# Mutations in a minibinder against sarcosine oxidase subunit gamma

An arginine on a strand of the target, sarcosine oxidase subunit gamma from Alphaproteobacteria, offers a binder both a charged tip and a long aliphatic stem to lie against. The starting design, a 65-residue minibinder, meets it with a methionine and an isoleucine.

Target sequence: MASLTPTTALGGTIPFDETIGGNRIREVSDAAMASLAMLKGQGAAFKKAAASRLGELPAPGHAVGHAAGHGEGGNHASTIWMGPDQYLVEGIDAATLAATFGASAAITDQSDAWVRFDVTGGDVVAMLERLSGADTRRMQAGSATRTAIHHMHCVIVCRAGGTDFTILGPRSSAASLHDALMAAATSL

Starting binder sequence: MRDYANKLYMLQSKKTGAFYLLWYDEDEDKFEVYDQFGEQPSEEEKQEIVDAFFNGDFIEYPISQ

Structure prediction before any mutation:
């Protein structure tokens, strides 16, 4: 009988977690991820559902922490603005979002679509400047933007200005994103 | 001629590396442009960005919705 063991985006049984110089790169493998799209004509219902479960919705270029704080995923729960009427929700599973939003939203489980790395340390901005044209030096807590890292479509979320960032990338490219982060950290 | 309906674009300046999001708002019959911080350029700057988008002057990262 084969043992069922959850695997991380990098294919391990334990999330990657290493410090390179002054910068920690940590894979977060237990965060629920779901897309949340407002349906046409449903603005009032959508905002009411969001207020009940998420709190305020983020403005463009931002992510907002959740009022509910479930501990799903364990590390950080937020809603990220992804485009007009489009959001990515971390830390709440798609079934819970579907029950909350009902007919006001289209919701897709994206837990297997993303890899997440949390990067923290005194030189993180210097590290990220080697990887992305996004202006990470100006980002403050709650800043969130789409960007490219080696042509991978990524999201950078600032958790604390200068020191704490989350990088979301395509799960299918997890090894490439990890290699890029390691190379940048090592080259400092 | 581009088919920009129902598409969100991530554009990167070839000169500065700066990113923009661009999409067409069908209800208002106009393009919308946001920088990485969610700020909109002036209407004059927006038109320059839209013109550059149609001229192929950006690195483009199309995003499915």
């Amino acid at each position: 009988m084969a043992s069922l063991t959850p695997t991380t985006a990098l294919g391990g049984t334990i999330p990657f977690d290493e410090t390179i110089g002054g910068n920690r790169i940590r894979e977060v493998s237990d965060a629920a991820m779901a897309s949340l799209a407002m349906l046409k004509g449903q603005g009032a219902a959508f905002k009411k559902a969001a207020a009940s479960r998420l709190g305020e919705l983020p403005a463009p270029g931002h992510a907002v922490g959740h009022a509910a704080g479930h501990g799903e995923g364990g590390n950080h729960a937020s809603t990220i603005w992804m485009g007009p009427d489009q959001y990515l929700v971390e830390g709440i599973d798609a079934a819970t979002l579907a029950a909350t939003f009902g007919a006001s939203a289209a919701i897709t489980d994206q837990s297997d679509a993303w890899v997440r790395f949390d990067v923290t340390g005194g030189d993180v901005v210097a590290m990220l400047e080697r990887l992305s044209g996004a202006d990470t030096r100006r980002m403050q807590a709650g800043s969130a933007t789409r960007t490219a890292i080696h042509h991978m479509h990524c999201v950078i979320v600032c958790r604390a200005g200068g020191t704490d960032f989350t990088i979301l990338g395509p799960r299918s490219s997890a090894a490439s994103l990890h290699d890029a982060l390691m190379a940048a950290a090592t080259s400092l | 001629m581009r088919d920009y309906a129902n598409k969100l674009y991530m554009l990167q300046s070839k000169k500065t590396g700066a990113f923009y999001l661009l999409w067409y708002d069908e209800d208002e019959d106009k393009f919308e442009v946001y920088d990485q911080f969610g700020e909109q350029p002036s209407e004059e700057e927006k038109q320059e960005i839209v013109d550059a988008f149609f001229n192929g002057d950006f690195i483009e990262y199309p995003i499915s919705q």

The structures, and the binding outcomes judged from them, are computed rather than measured. Each candidate is made from, and compared with, the best design so far, called the baseline.

## Isoleucine 63 to phenylalanine

With isoleucine 63 changed to phenylalanine, the candidate matches the baseline in predicted binding. This binder loop residue still rests against target Arg146, and the ring also reaches target His153. The added contact brings no evident benefit, and isoleucine stays.

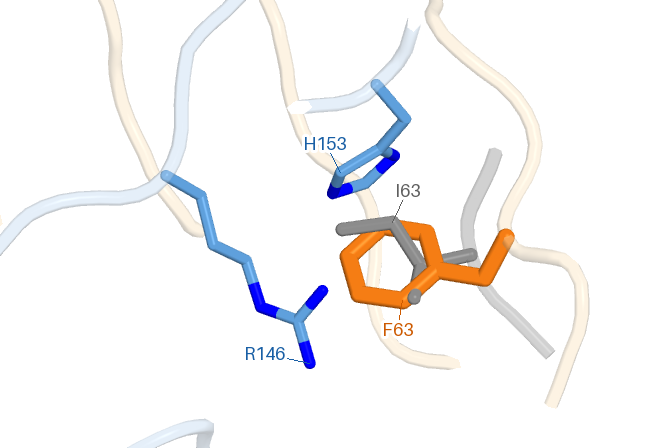
Isoleucine 63 (gray, old) to phenylalanine (orange, new), with target Arg146 and His153 in blue. Throughout, dashed lines are the polar contacts of just the one model drawn; the text counts only contacts that most of the models share.

## Phenylalanine 19 to glutamine

For the phenylalanine 19 to glutamine variant, predicted affinity stays about level. On the binder's second strand, the ring covers target Gly133, Ala134, Thr147 and Ala148. Glutamine gives up Ala148 but hydrogen-bonds to target Thr147 and the backbone of Ala134 and Arg146. Polar bonds seem able to replace aromatic packing here, though the mutation is not kept.

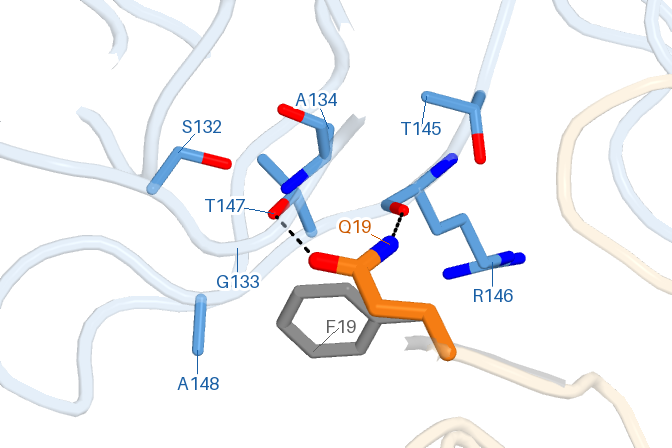
Phenylalanine 19 to glutamine, with target Gly133, Ala134, Arg146, Thr147 and Ala148.

## Tyrosine 61 to proline

As a result of changing tyrosine 61 to proline, modelled affinity is neither appreciably gained nor lost. The binder loop trades packing against target Ala148 and His153 for a backbone hydrogen bond to His153, while binder Phe19 also leaves Ala148. The ring appears replaceable, and the baseline stands.

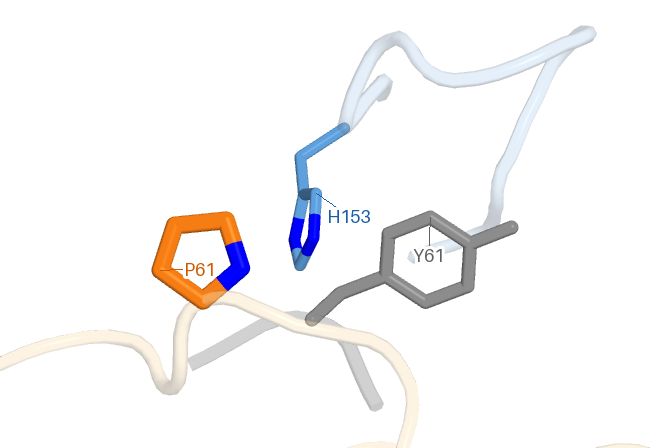
Tyrosine 61 to proline near target His153, with the old binder laid onto the new pose.

## Leucine 8 to isoleucine, leucine 21 to phenylalanine, glutamine 36 to lysine

If leucine 8 becomes isoleucine, leucine 21 phenylalanine and glutamine 36 lysine, predicted binding goes down sharply. In the baseline, binder Leu8 on the first strand only grazes the target, and Leu21 on the second lies against target Trp81. Binder Gln36, in a loop, contacts target Ala134, Asp135 and Thr145 and hydrogen-bonds to the Asp135 backbone. The rejected candidate cannot be placed reliably on the target, so no particular contact or mutation can be blamed.

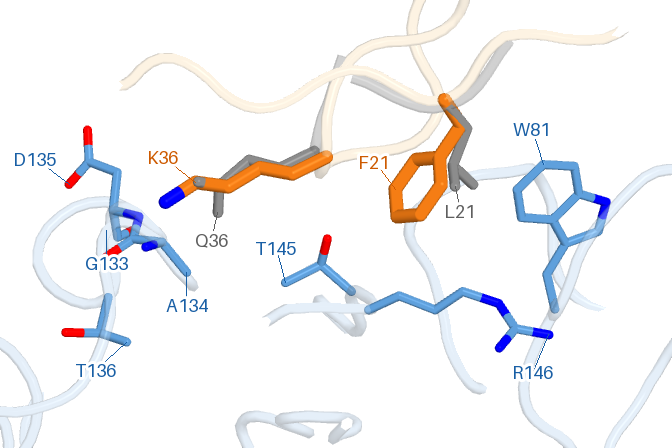
Glutamine 36 to lysine and leucine 21 to phenylalanine, laid onto the earlier pose, with target Trp81, Asp135 and Thr145.

## Phenylalanine 37 to proline

The phenylalanine 37 to proline candidate is predicted to underperform the baseline by a wide margin. The ring in this binder loop spans target Asp135, Arg138 and Met139, whereas proline reaches only the last two. Binder Gln36 also loses its hold on Asp135, and binder Phe19 leaves target Ala134.

New hydrogen bonds from Gln36 and a salt bridge between binder Asp35 and target Arg138 do not compensate. Proline probably both removes packing surface and reshapes the loop.

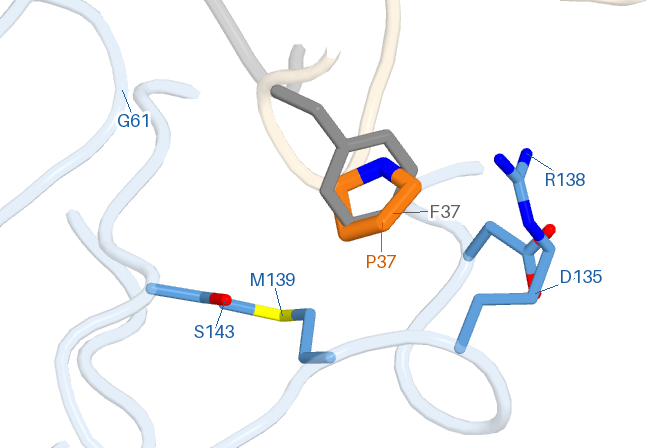
Phenylalanine 37 to proline, with target Asp135, Arg138 and Met139.

## Glutamine 36 to asparagine

For the glutamine 36 to asparagine variant, computed affinity falls steeply. One methylene shorter, the binder side chain keeps target Thr145 but loses Ala134 and Asp135, including the backbone hydrogen bond. Contact with this target loop appears to matter, and glutamine remains.

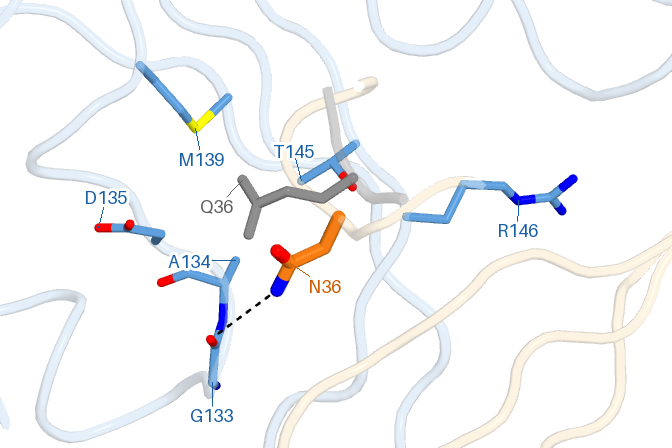
Glutamine 36 to asparagine, with target Ala134, Asp135 and Thr145.

## Phenylalanine 37 to tyrosine

Changing phenylalanine 37 to tyrosine costs predicted affinity. Tyrosine hydrogen-bonds to target Asp135 but leaves Met139, and binder Gln36 loses its packing while gaining a backbone hydrogen bond to target Thr145. The hydroxyl may draw the ring away from its nonpolar partner. Phenylalanine is retained.

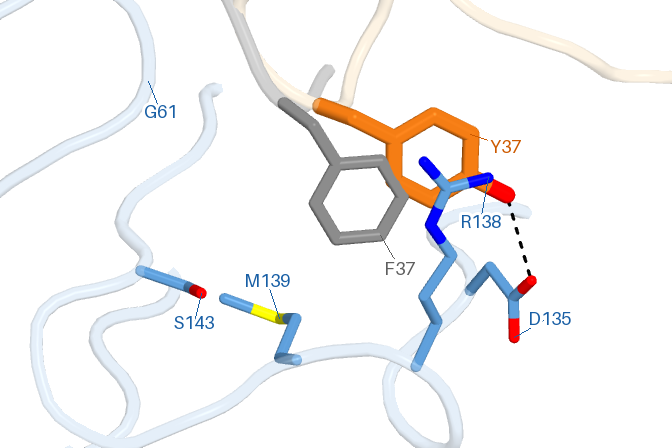
Phenylalanine 37 to tyrosine, with target Asp135, Arg138 and Met139.

## Serine 64 to isoleucine

If serine 64 is mutated to isoleucine, predicted binding goes up. Serine, in the binder's C-terminal loop, makes no lasting contact. Isoleucine settles against target Trp114, His153 and Pro170, and its backbone hydrogen-bonds to target Arg146 and His153. The backbone of binder Gln65 also bonds to target Gln110. A hydrophobic side chain plausibly anchors the tail among these rings, and this candidate becomes the baseline.

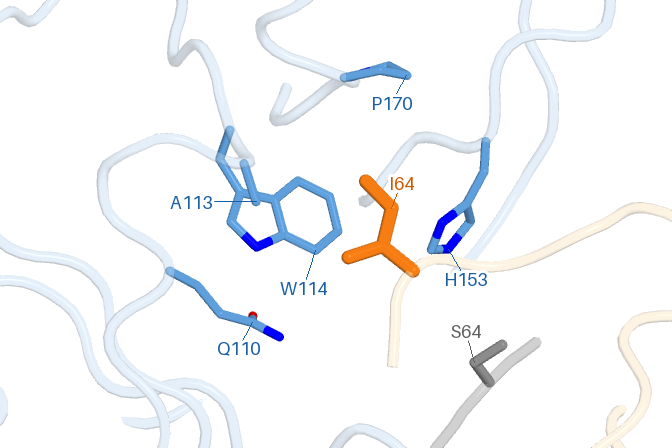
Serine 64 to isoleucine near target Trp114, His153 and Pro170, with the old binder laid onto the new pose.

## Phenylalanine 19 to isoleucine

The phenylalanine 19 to isoleucine candidate greatly underperforms the new baseline in predicted binding. The ring's broad packing dwindles to a glancing touch on target Arg146 and Thr147. Since glutamine is tolerated, the likely difficulty is that β-branched isoleucine has neither the ring's reach nor a polar tip to make up for it. The mutation is discarded.

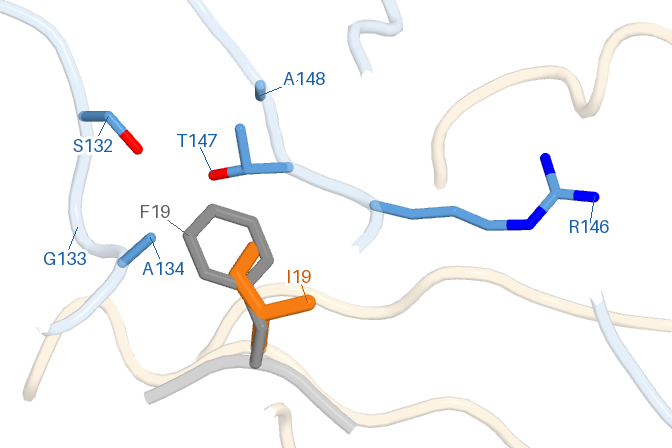
Phenylalanine 19 to isoleucine, with target Gly133, Ala134, Arg146 and Thr147.

## Glutamine 36 to asparagine, with binder Ile64 present

For glutamine 36 to asparagine on this baseline, expected affinity again falls. Asparagine now hydrogen-bonds to target Thr145 and the Arg146 backbone, yet still forfeits Ala134 and Asp135. Bonds to the target strand apparently do not replace contact with the target loop, so glutamine stays.

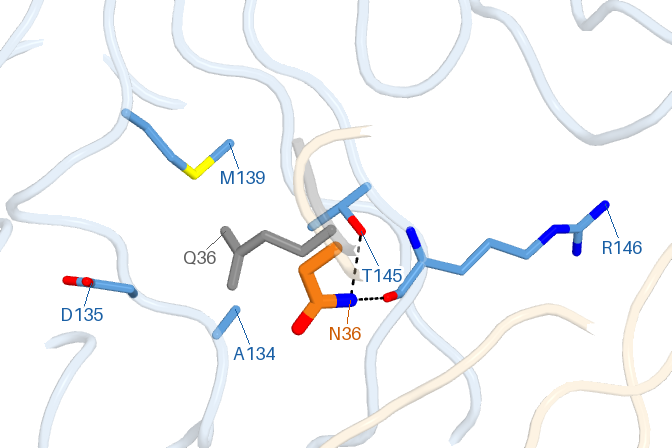
Glutamine 36 to asparagine, with target Ala134, Asp135, Thr145 and Arg146.

## Methionine 10 to phenylalanine, phenylalanine 19 to glutamate, tryptophan 23 to tyrosine

As a result of mutating methionine 10 to phenylalanine, phenylalanine 19 to glutamate and tryptophan 23 to tyrosine, predicted affinity is gained. On the binder's first strand, Phe10 keeps methionine's contacts with target Arg146, Thr147 and His153 and adds Ala148. Binder Glu19 packs less widely than the ring but hydrogen-bonds to target Thr147 and the Ala148 backbone. On the second strand, binder Tyr23 keeps target Pro84 and releases Trp81.

Elsewhere, binder Tyr34 gains target Pro84, and binder Tyr61 and Pro62 engage target His153. Binder Ile64 loses His153 and its bond to target Arg146. The new ring and carboxylate may complement each other around target Thr147, but no mutation is tested alone. All three carry forward.

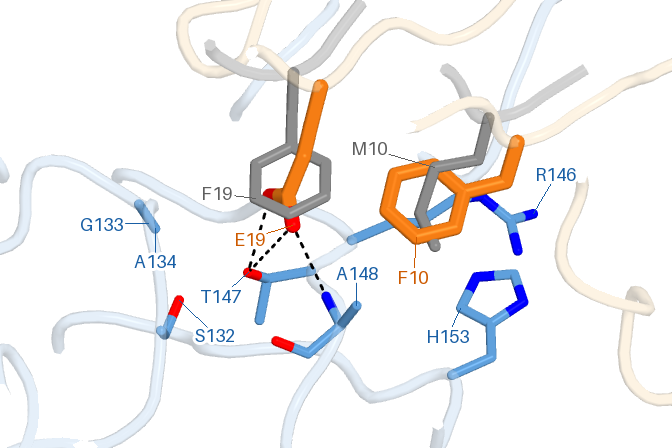
Phenylalanine 19 to glutamate and methionine 10 to phenylalanine, with target Arg146, Thr147, Ala148 and His153.

## Glutamine 36 to leucine

If glutamine 36 is changed to leucine, modelled binding hardly moves. Leucine loses target Asp135 but keeps the Ala134 contact and a backbone hydrogen bond to Thr145, with a few packing shifts elsewhere. Set beside asparagine, this suggests that covering Ala134 may matter more than having an amide. The baseline is unchanged.

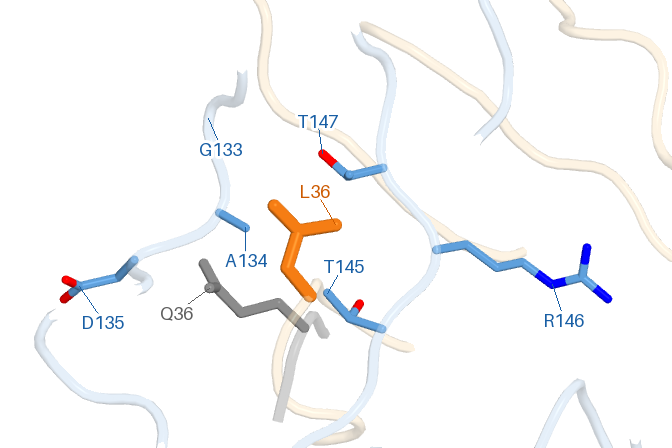
Glutamine 36 to leucine, with target Ala134, Asp135 and Thr145.

## Methionine 1 to glycine

The methionine 1 to glycine candidate roughly matches the baseline in predicted binding. Neither residue at the binder's N terminus steadily touches the target, which probably explains the result. Methionine is kept.

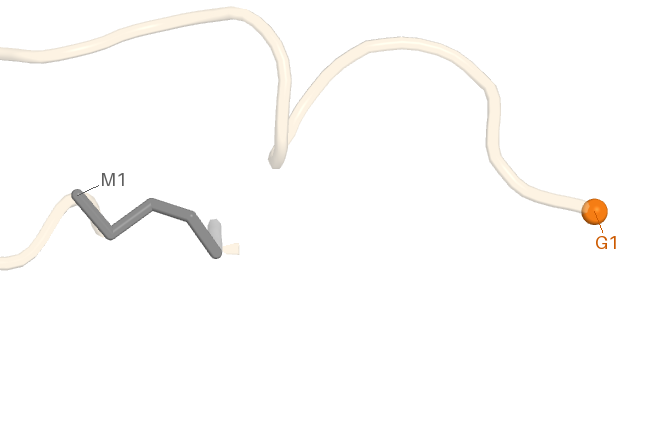
Methionine 1 to glycine, with the old binder laid onto the new pose and no target residue close enough to draw.

## Glutamine 36 to arginine, proline 62 to alanine, isoleucine 63 to glutamine

For the variant combining glutamine 36 to arginine, proline 62 to alanine and isoleucine 63 to glutamine, predicted affinity falls. Binder Arg36 keeps target Ala134 and bonds to the Gly133 backbone, but loses Asp135 and the packing against Thr145. In the binder's tail, Ala62 preserves the backbone bond to target His153, while Gln63 trades packing there for a hydrogen bond to target Arg146. Lost packing in either loop could be responsible, and none of the mutations is kept.

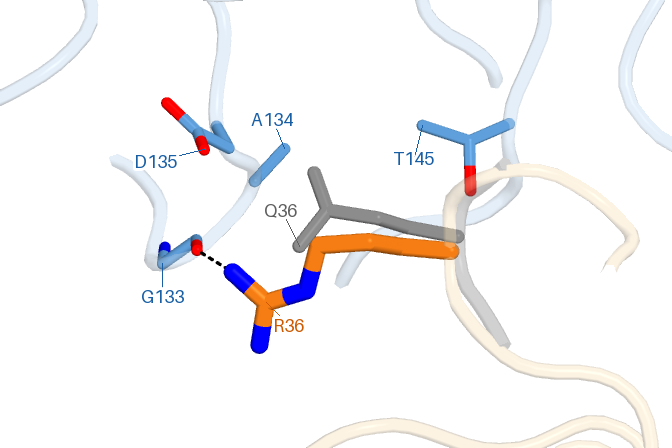
Glutamine 36 to arginine, with target Gly133, Ala134, Asp135 and Thr145.

## Alanine 5 to asparagine, glutamine 12 to glutamate, tyrosine 24 to phenylalanine

Mutating alanine 5 to asparagine, glutamine 12 to glutamate and tyrosine 24 to phenylalanine brings no clear gain or loss in computed affinity. Binder positions 5 (loop) and 24 (second strand) stay out of steady contact, and position 12 (first strand) only brushes target Ala148 before and after. All seem peripheral, and the baseline stands.

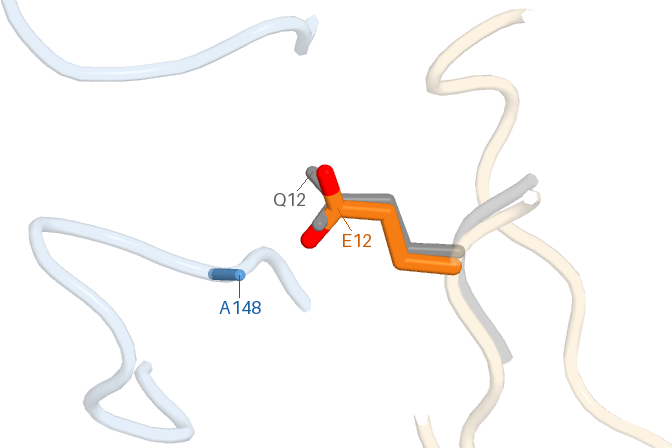
Glutamine 12 to glutamate, with target Ala148.

## The final design and what the target favors

The best design combines methionine 10 to phenylalanine, phenylalanine 19 to glutamate, tryptophan 23 to tyrosine and serine 64 to isoleucine. It is predicted to bind better than the start, with a confidently modelled interface.

Final binder sequence: MRDYANKLYFLQSKKTGAEYLLYYDEDEDKFEVYDQFGEQPSEEEKQEIVDAFFNGDFIEYPIIQ

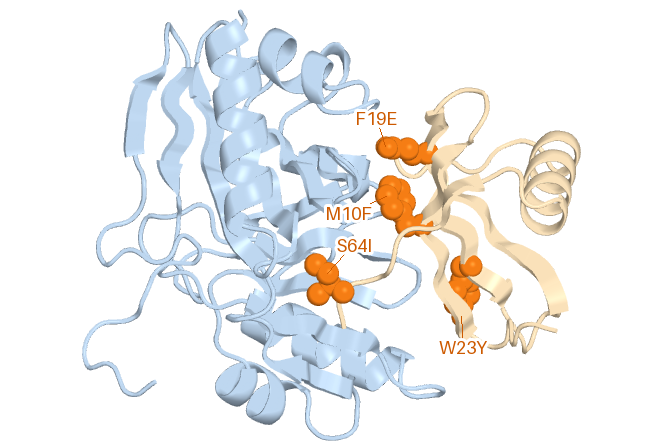
The final complex, with the target pale blue, the binder pale orange and side chains that differ from the start as orange spheres.

The predictions favor a hydrophobic residue at binder position 64, against target Trp114 and Pro170, the only gain traced to a single mutation. They favor phenylalanine at binder position 37, across target Asp135, Arg138 and Met139, and glutamine or leucine at 36, against target Ala134.

Near target Thr147, binder position 19 accepts phenylalanine or a long polar side chain, with glutamate favored in the company of binder Phe10 and Tyr23. Binder Leu21 and Tyr34 cover target Trp81, and binder Asp27 forms a salt bridge with target Lys40, although their separate contributions are untested.

The predictions disfavor isoleucine at binder position 19, asparagine at 36, and proline or tyrosine at 37. Lysine and arginine at 36 are suspect, but appear only alongside other mutations. At 36 and 37, they favor preserving the existing packing over trading it for new hydrogen bonds.